Q: The target is tRNA-specific adenosine deaminase.

Target sequence: MDSSPPAAPATVVPTAPADPATPSPFAPSPFDLAMMRLAIDQAHNAAASGEVPVGAILVHRQKVLATGFNQPIGSHDPTAHAEIQALRAGAQLLGNYRLPECELYVTLEPCAMCAGAMLHARLARVVWGAPDPKTGAGGGVLDLFAETRLNHQTKVLGGVLANECGALLREFFASRRRAAR

Starting minibinder: MSERLRRQLRIFERAIKRSKSVSEQIKQLVLRLVKKMAENDNEDYEELFELLKIVIDPEDEDLLEEFRRVREQ

Predicted starting complex, target first:
């Protein structure tokens, strides 16, 4: 029924010098960097609770609306990813499950569940940090954001602070290996 | 970072704590990050400006103007 148009052509502007490690056509703005640093802080909250360190920040009209961090173990909830927590909180605050003027910042490439939730919410844009070759749905395993047959397309910027986001995950798993010995 | 900028960031800490523009959760998140960034000498005037902008009340907007002036020196 509601058929969202494909992403506007102007959303693809690769003007940065050659950097093959950058998966997005746009360089992040200072605002994007600041929001990803806030998402990284949320990821530390997950790590402090023994959860895989993923954090998310939901922004509405350039203001932080909601936050989230990964907590499926502590919540006994397989859907309690950072993105889902932020989307739920933001939707409650705005009184609407549709979030078309919101952007989500998350420290790890979204999985298919979270990508689907973003598309259902009509999210305007997602920005992610580290790639996820095992479960990522923004190009890692598949790319739900590139599927034009769906009734909404969320704009994507990947790789923002990817090294910092990736390092947090690597240290978490390294510390768990040390503890398991 | 310069001594003047460090002094300004301490003033911002009070302004962030008294803010009514954002939730307490967001205030604490921004405070932690601003303090962490203040300990690094090397980046981030643009990122710091964006962080302060999302949390500061309208009556403290003069502090944002002062921050821009320090950055331009």
């Amino acid at each position: 029924m509601d058929s969202s148009p494909p992403a506007a052509p102007a959303t693809v502007v690769p003007t940065a010098p050659a950097d093959p490690a950058t998966p997005s056509p746009f360089a992040p703005s200072p605002f994007d960097l600041a929001m990803m640093r806030l998402a990284i802080d949320q990821a530390h909250n997950a790590a402090a609770s023994g959860e895989v360190p993923v954090g998310a920040i939901l922004v509405h009209r350039q203001k932080v609306l909601a936050t989230g961090f990964n907590q499926p173990i502590g919540s006994h909830d397989p859907t309690a990813h950072a993105e889902i927590q932020a989307l739920r909180a933001g939707a409650q605050l705005l009184g609407n499950y549709r979030l078309p003027e919101c952007e989500l910042y998350v420290t790890l490439e979204p999985c298919a569940m979270c990508a689907g939730a973003m598309l259902h919410a009509r999210l305007a844009r997602v920005v992610w940090g580290a790639p996820d070759p095992k479960t990522g749905a923004g190009g890692g395993v598949l790319d739900l954001f590139a599927e034009t047959r769906l009734n909404h397309q969320t704009k994507v910027l990947g790789g923002v602070l990817a090294n910092e986001c990736g390092a947090l995950l690597r240290e978490f798993f390294a510390s768990r290996r040390r503890a398991a010995r | 970072m310069s001594e003047r900028l460090r002094r300004q960031l301490r003033i911002f800490e009070r302004a962030i704590k008294r803010s009514k523009s954002v939730s307490e959760q967001i205030k604490q998140l921004v405070l932690r990050l601003v303090k962490k960034m203040a300990e690094n000498d090397n980046e981030d005037y643009e990122e710091l400006f964006e962080l302060l902008k999302i949390v500061i009340d309208p009556e403290d907007e003069d502090l944002l103007e002062e921050f821009r002036r320090v950055r331009e020196q």

A: Every structure and every effect on binding here is a model's prediction, with nothing measured.

Q: Does Q25->G/L51->Y in the binder improve its affinity for the target?

A: No, predicted affinity drops sharply, so the starting design stays. Binder Q25 hydrogen-bonds to target T67, and binder L51 rests against target A34 and L38. The mutant has no reliable bound structure. Glycine cannot make that side-chain bond and may loosen helix 2, but either substitution could be responsible.

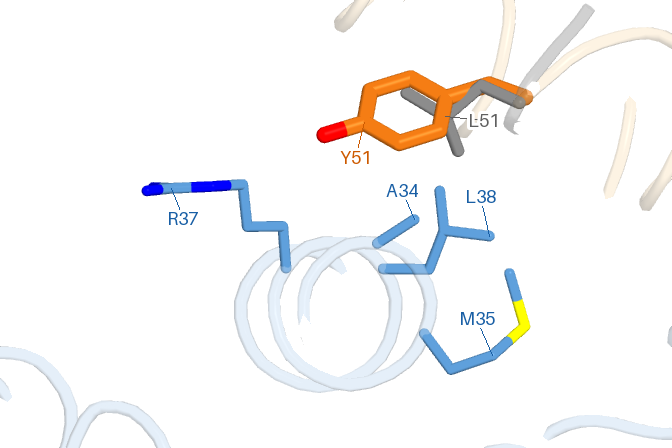
Binder L51->Y near target A34 and L38, with the old side chain gray, the new one orange and target residues blue. Dashes in these pictures mark polar contacts in a single prediction; a bond that most other predictions lack is treated as absent in the text.

Q: Should I expect L29->D/K36->L/I54->M to leave binding intact, or change it?

A: Expect a large change for the worse. Binder L29 lies against target L38 and Q42, binder I54 meets target M35, and binder K36 only grazes target H44. The mutant cannot be placed with confidence. Putting a charged aspartate beside the target's nonpolar L38 is one plausible cost.

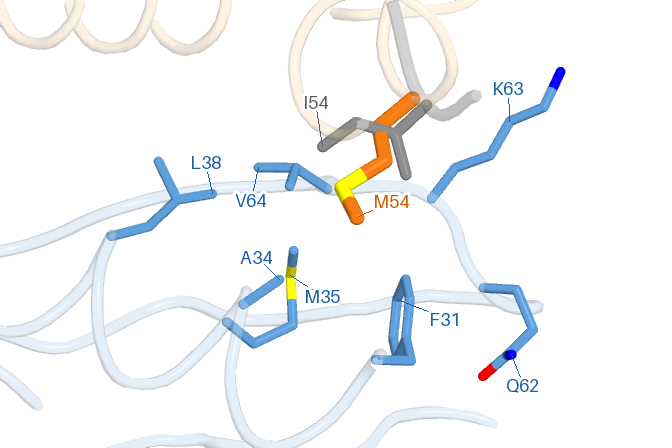
Binder I54->M near target F31, M35 and V64.

Q: Would L51->Y/I54->V make the binder better?

A: Probably, yes, by a wide margin, and it becomes the best design so far. Binder Y51 keeps leucine's contacts with target A34 and L38. Binder V54 settles against target V64, and both it and binder K53 gain backbone hydrogen bonds to target K63. The smaller valine may let helix 3 approach that strand, though neither substitution is isolated. Tyrosine at 51 is evidently acceptable alongside it.

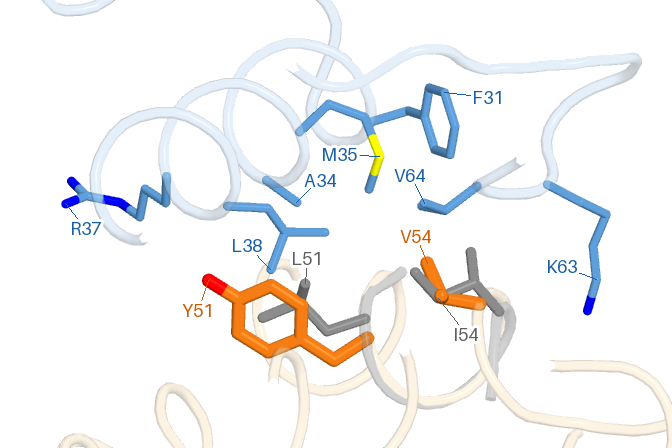
Binder L51->Y/I54->V with target A34, L38, K63 and V64.

Q: Is binding enhanced by adding M37->R/K53->S?

A: No, predicted binding is greatly diminished. Binder M37 has no stable target contact in this design, and binder K53 bonds to target K63 through the backbone, as serine could too. No dependable complex emerges, and the old contacts do not explain why.

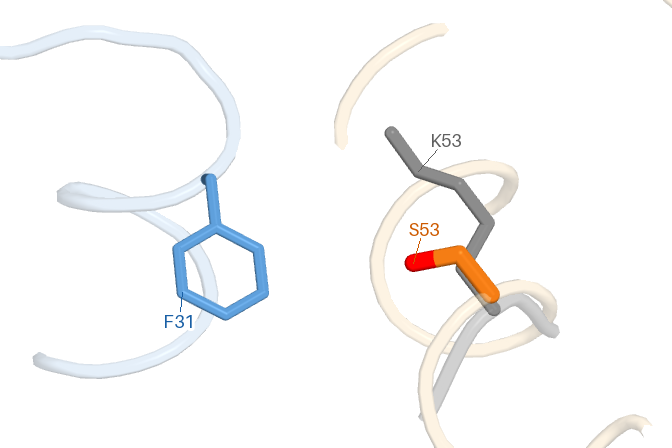
Binder K53->S near target F31.

Q: Does V34->A/M37->R/V70->A improve affinity?

A: No, computed affinity falls steeply. Neither the valines nor the alanines hold a target contact, while the new binder R37 comes near the like-charged target R37. Trimming the valines might weaken the binder's own packing, but the contacts do not settle the cause.

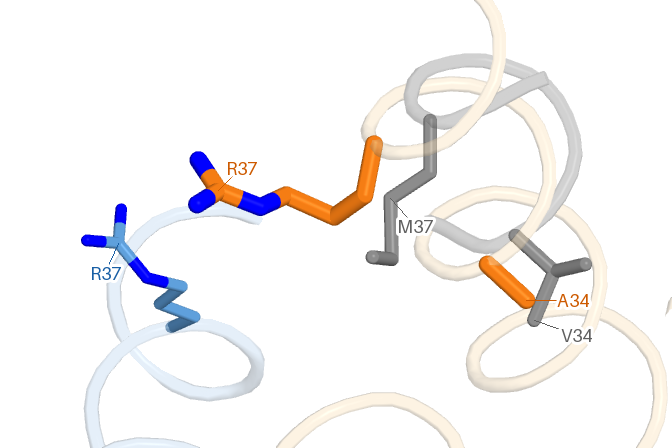
Binder V34->A/M37->R with target R37.

Q: Should I expect R32->H/V55->L/I56->L to change binding?

A: Yes, much for the worse in the model. Binder R32 forms a salt bridge with target D41, whereas the shorter, mostly neutral histidine merely touches it. Binder L29 and L33 also lose contact with that aspartate. Binder L55 reaches target V64, and binder L56 keeps the backbone bond to target K63, so the losses around target D41 seem the likelier cause.

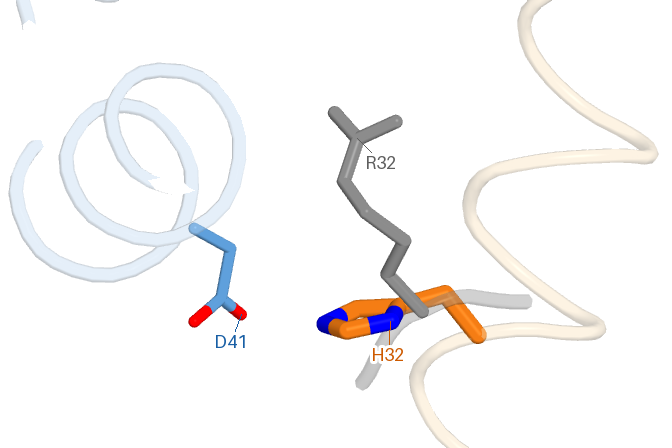
Binder R32->H beside target D41, with the old binder laid onto the new pose.

Q: Would V22->Q/Q25->T/L29->Y make a better binder?

A: Probably not; it looks far worse. Binder Q22 gains a hydrogen bond to the backbone of target V64, and binder Y29 adds bonds to target L38, D41 and Q42. Binder T25, however, loses the bond to target T67. The new polar contacts may not repay that loss and the cost of shedding water.

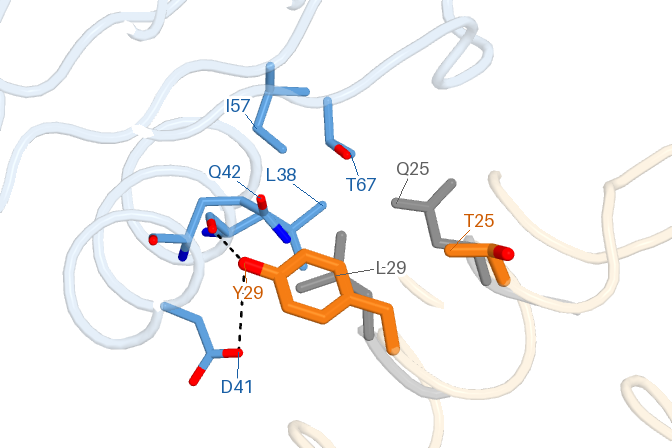
Binder Q25->T/L29->Y with target L38, D41, Q42 and T67.

Q: Is binding enhanced in the V22->E/E46->D mutant?

A: No, it is predicted to be much weaker. Binder E22 gains a contact with target K63, and binder D46 skims target P30 just as the glutamate does. These contacts leave the drop unexplained.

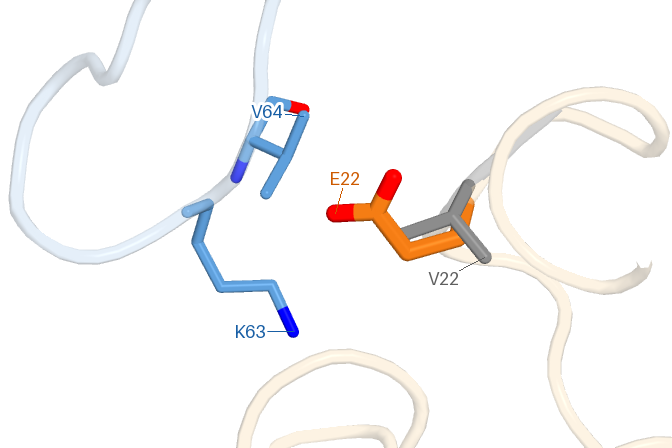
Binder V22->E near target K63 and V64.

Q: Tell me whether E50->D/Y51->A improves affinity.

A: No, modelled affinity drops heavily, with no trustworthy bound arrangement. Binder E50 lies across target P30, F31 and A34, and binder Y51 covers target A34 and L38. Shortening both probably strips packing from this nonpolar face of the target helix.

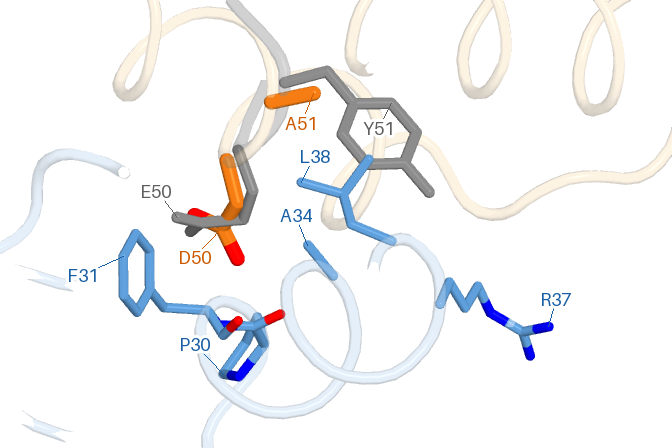
Binder E50->D/Y51->A with target P30, F31, A34 and L38.

Q: Will I26->L/V55->F/I56->L leave binding intact, or change it?

A: The prediction is a large change for the worse. Binder I26 sits against target V64, while binder V55 brushes target K63 and binder I56 makes a backbone bond to it. The mutant finds no convincing placement. Altered branching and a bulky ring may spoil the fit along this strand.

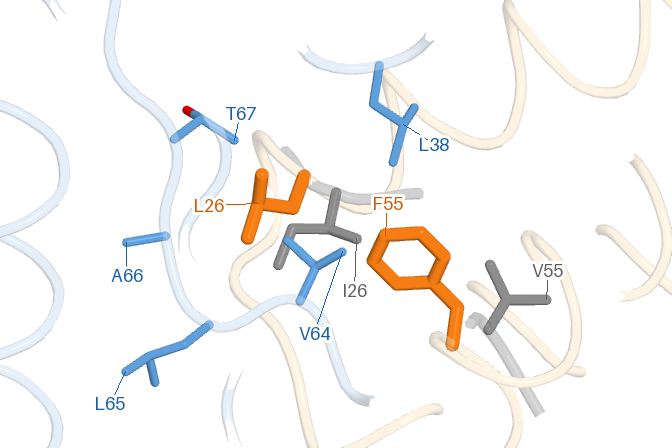
Binder I26->L/V55->F near target L38, V64 and T67.

Q: Would Q25->S/E46->V/E50->Y improve the binder?

A: Probably not; it comes out much worse. Binder V46 meets target P30, and binder Y50 lies on target P30 and F31. But binder S25 no longer bonds to target T67, and binder V54 loses its backbone bond to target K63. Packing on the target helix seems a poor trade for those strand bonds.

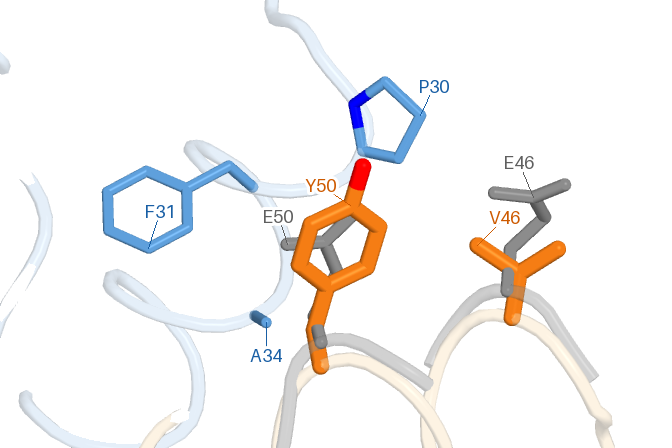
Binder E46->V/E50->Y with target P30, F31 and A34.

Q: Is binding enhanced by L33->V/M37->R/E50->S?

A: Yes, predicted binding is enhanced, and this becomes the best design so far. Binder V33 retains leucine's contacts with target L38 and D41. Binder S50 touches only target F31, while binder V30 gains target L38 and binder V54 gains target F31. Smaller side chains may let their neighbours settle closer, though no single substitution can take the credit. Binder R37 rests against target R37 despite their like charges, so that pairing is tolerable here.

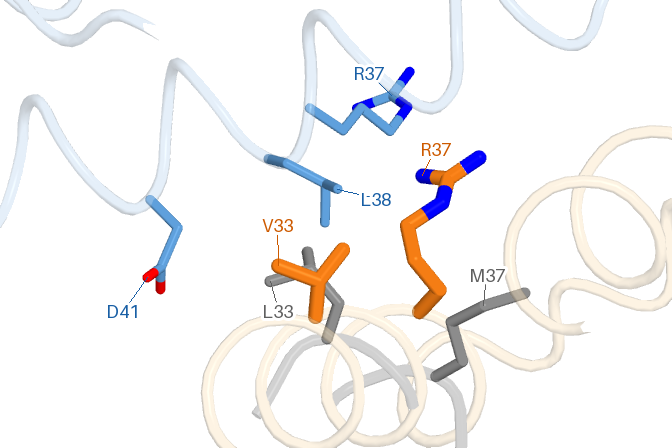
Binder L33->V/M37->R with target R37, L38 and D41.

Q: Does adding L29->S/R32->G/E47->G raise affinity?

A: No, expected affinity plunges, and no credible complex forms. The substitutions remove binder L29, which lies against target L38 and D41, and two salt bridges: binder R32 to target D41, and binder E47 to target R37. The glycines may also destabilize both helices.

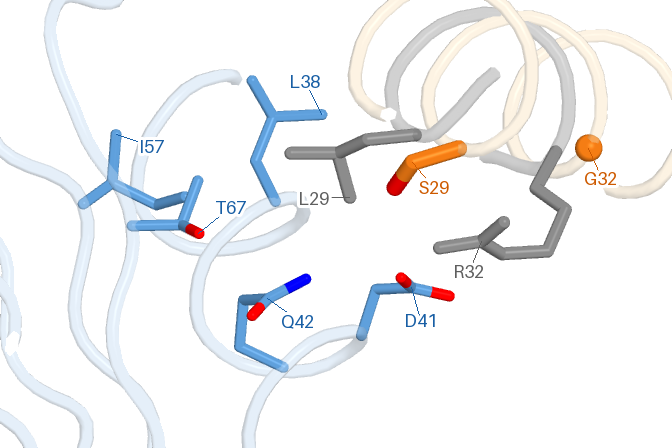
Binder L29->S/R32->G near target L38, D41 and Q42, with the mutant laid onto the earlier design's pose.

Q: Should I expect K53->S/V70->A/R71->W to preserve binding, or change it?

A: Expect it to stay about the same, so these are not carried forward. Binder S53 keeps the backbone bond to target K63, although binder V54 loses its own. Binder positions 70 and 71 have no lasting target contact before or after. With V70->A tolerated here and M37->R already adopted, V34->A becomes the suspect in their earlier combination, though the backgrounds differ.

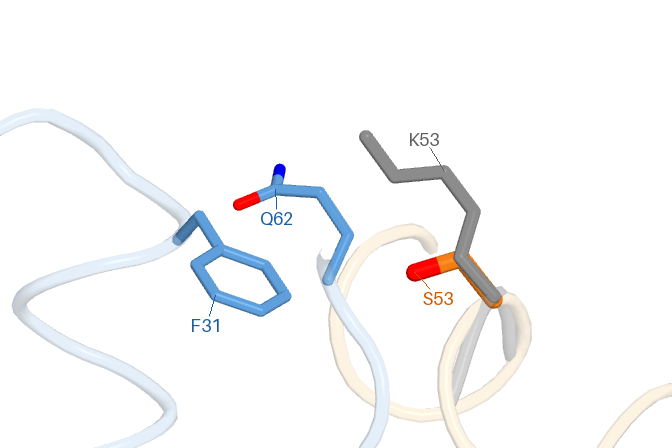
Binder K53->S near target F31 and Q62.

Q: Would S50->V/K53->E make the binder better?

A: Probably not; it looks worse. Binder V50 spreads over target P30, F31 and A34, and binder E53 keeps the backbone bond. Yet binder V54 loses target F31 and M35, along with its bond to target K63. Extra bulk at 50 may shift helix 3, although the charge reversal at 53 could also matter.

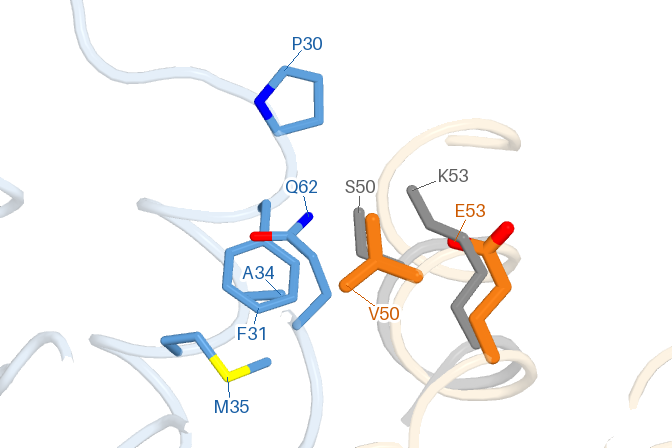
Binder S50->V/K53->E with target P30, F31, A34 and M35.

Q: Is binding enhanced by Q25->F/R37->M/S50->T?

A: No, it is greatly diminished in the prediction, and the mutant's position is uncertain. Phenylalanine cannot replace the hydrogen bond from binder Q25 to target T67, and threonine adds a branch where binder S50 meets target F31. Either seems a likelier cause than binder M37, which earlier designs accommodate.

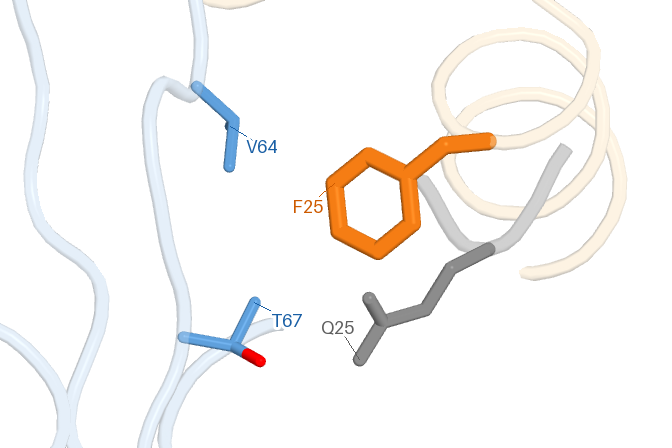
Binder Q25->F near target V64 and T67, with the mutant laid onto the earlier design's pose.

Q: Does Q25->I/L29->Q/V55->L improve affinity?

A: No, computed affinity is far lower, with no well-defined complex. Isoleucine lacks the amide that binder Q25 offers target T67, while glutamine puts a polar group where binder L29 meets target L38. Both look like chemical mismatches, and enlarging binder V55 may contribute.

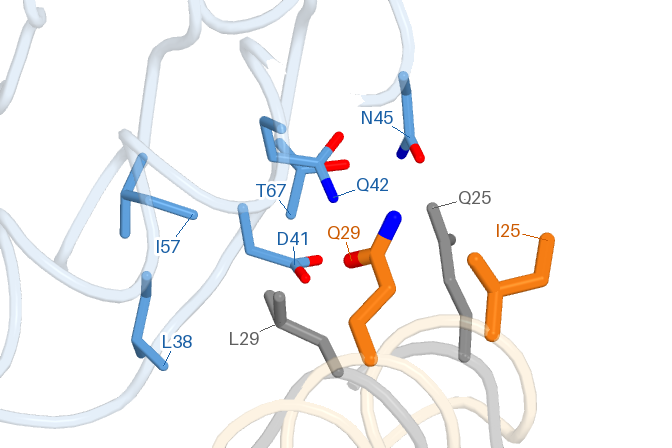
Binder Q25->I/L29->Q near target L38, D41 and T67, with the mutant laid onto the earlier design's pose.

Q: Which design is best overall?

A: The one carrying L33->V/M37->R/E50->S/L51->Y/I54->V. It is predicted to be far better than the start, with a confidently modelled interface.

Its sequence: MSERLRRQLRIFERAIKRSKSVSEQIKQLVLRVVKKRAENDNEDYEELFSYLKVVIDPEDEDLLEEFRRVREQ

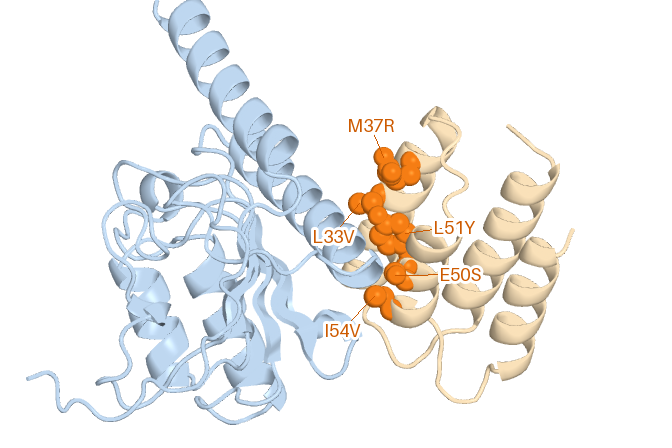
The whole final complex, with the target pale blue, the binder pale orange and side chains that differ from the start as orange spheres.

Q: What does this target want from a binder?

A: The predictions favor compact nonpolar packing bordered by specific polar contacts. On binder helix 2, that means glutamine at 25 to bond with target T67, isoleucine at 26 against target V64, and arginine at 32 to pair with target D41. Aliphatic side chains at binder 29, 30 and 33 cover target L38.

On helix 3, they favor glutamate at 47 opposite target R37, a small serine at 50 beside target F31, and a large side chain such as tyrosine at 51 over target A34 and L38. Valine at binder 54 fits among target F31, M35 and V64, while binder 53, 54 and the loop residue 56 make backbone bonds to target K63.

They disfavor mutants that replace binder Q25, L29 or R32, enlarge binder V55, or put glycine in the contacting helices. Because the substitutions all come in groups, these preferences are inferences. Added contacts alone are a poor guide: several mutants gain some, give up an existing hydrogen bond or salt bridge, and are predicted to bind more weakly.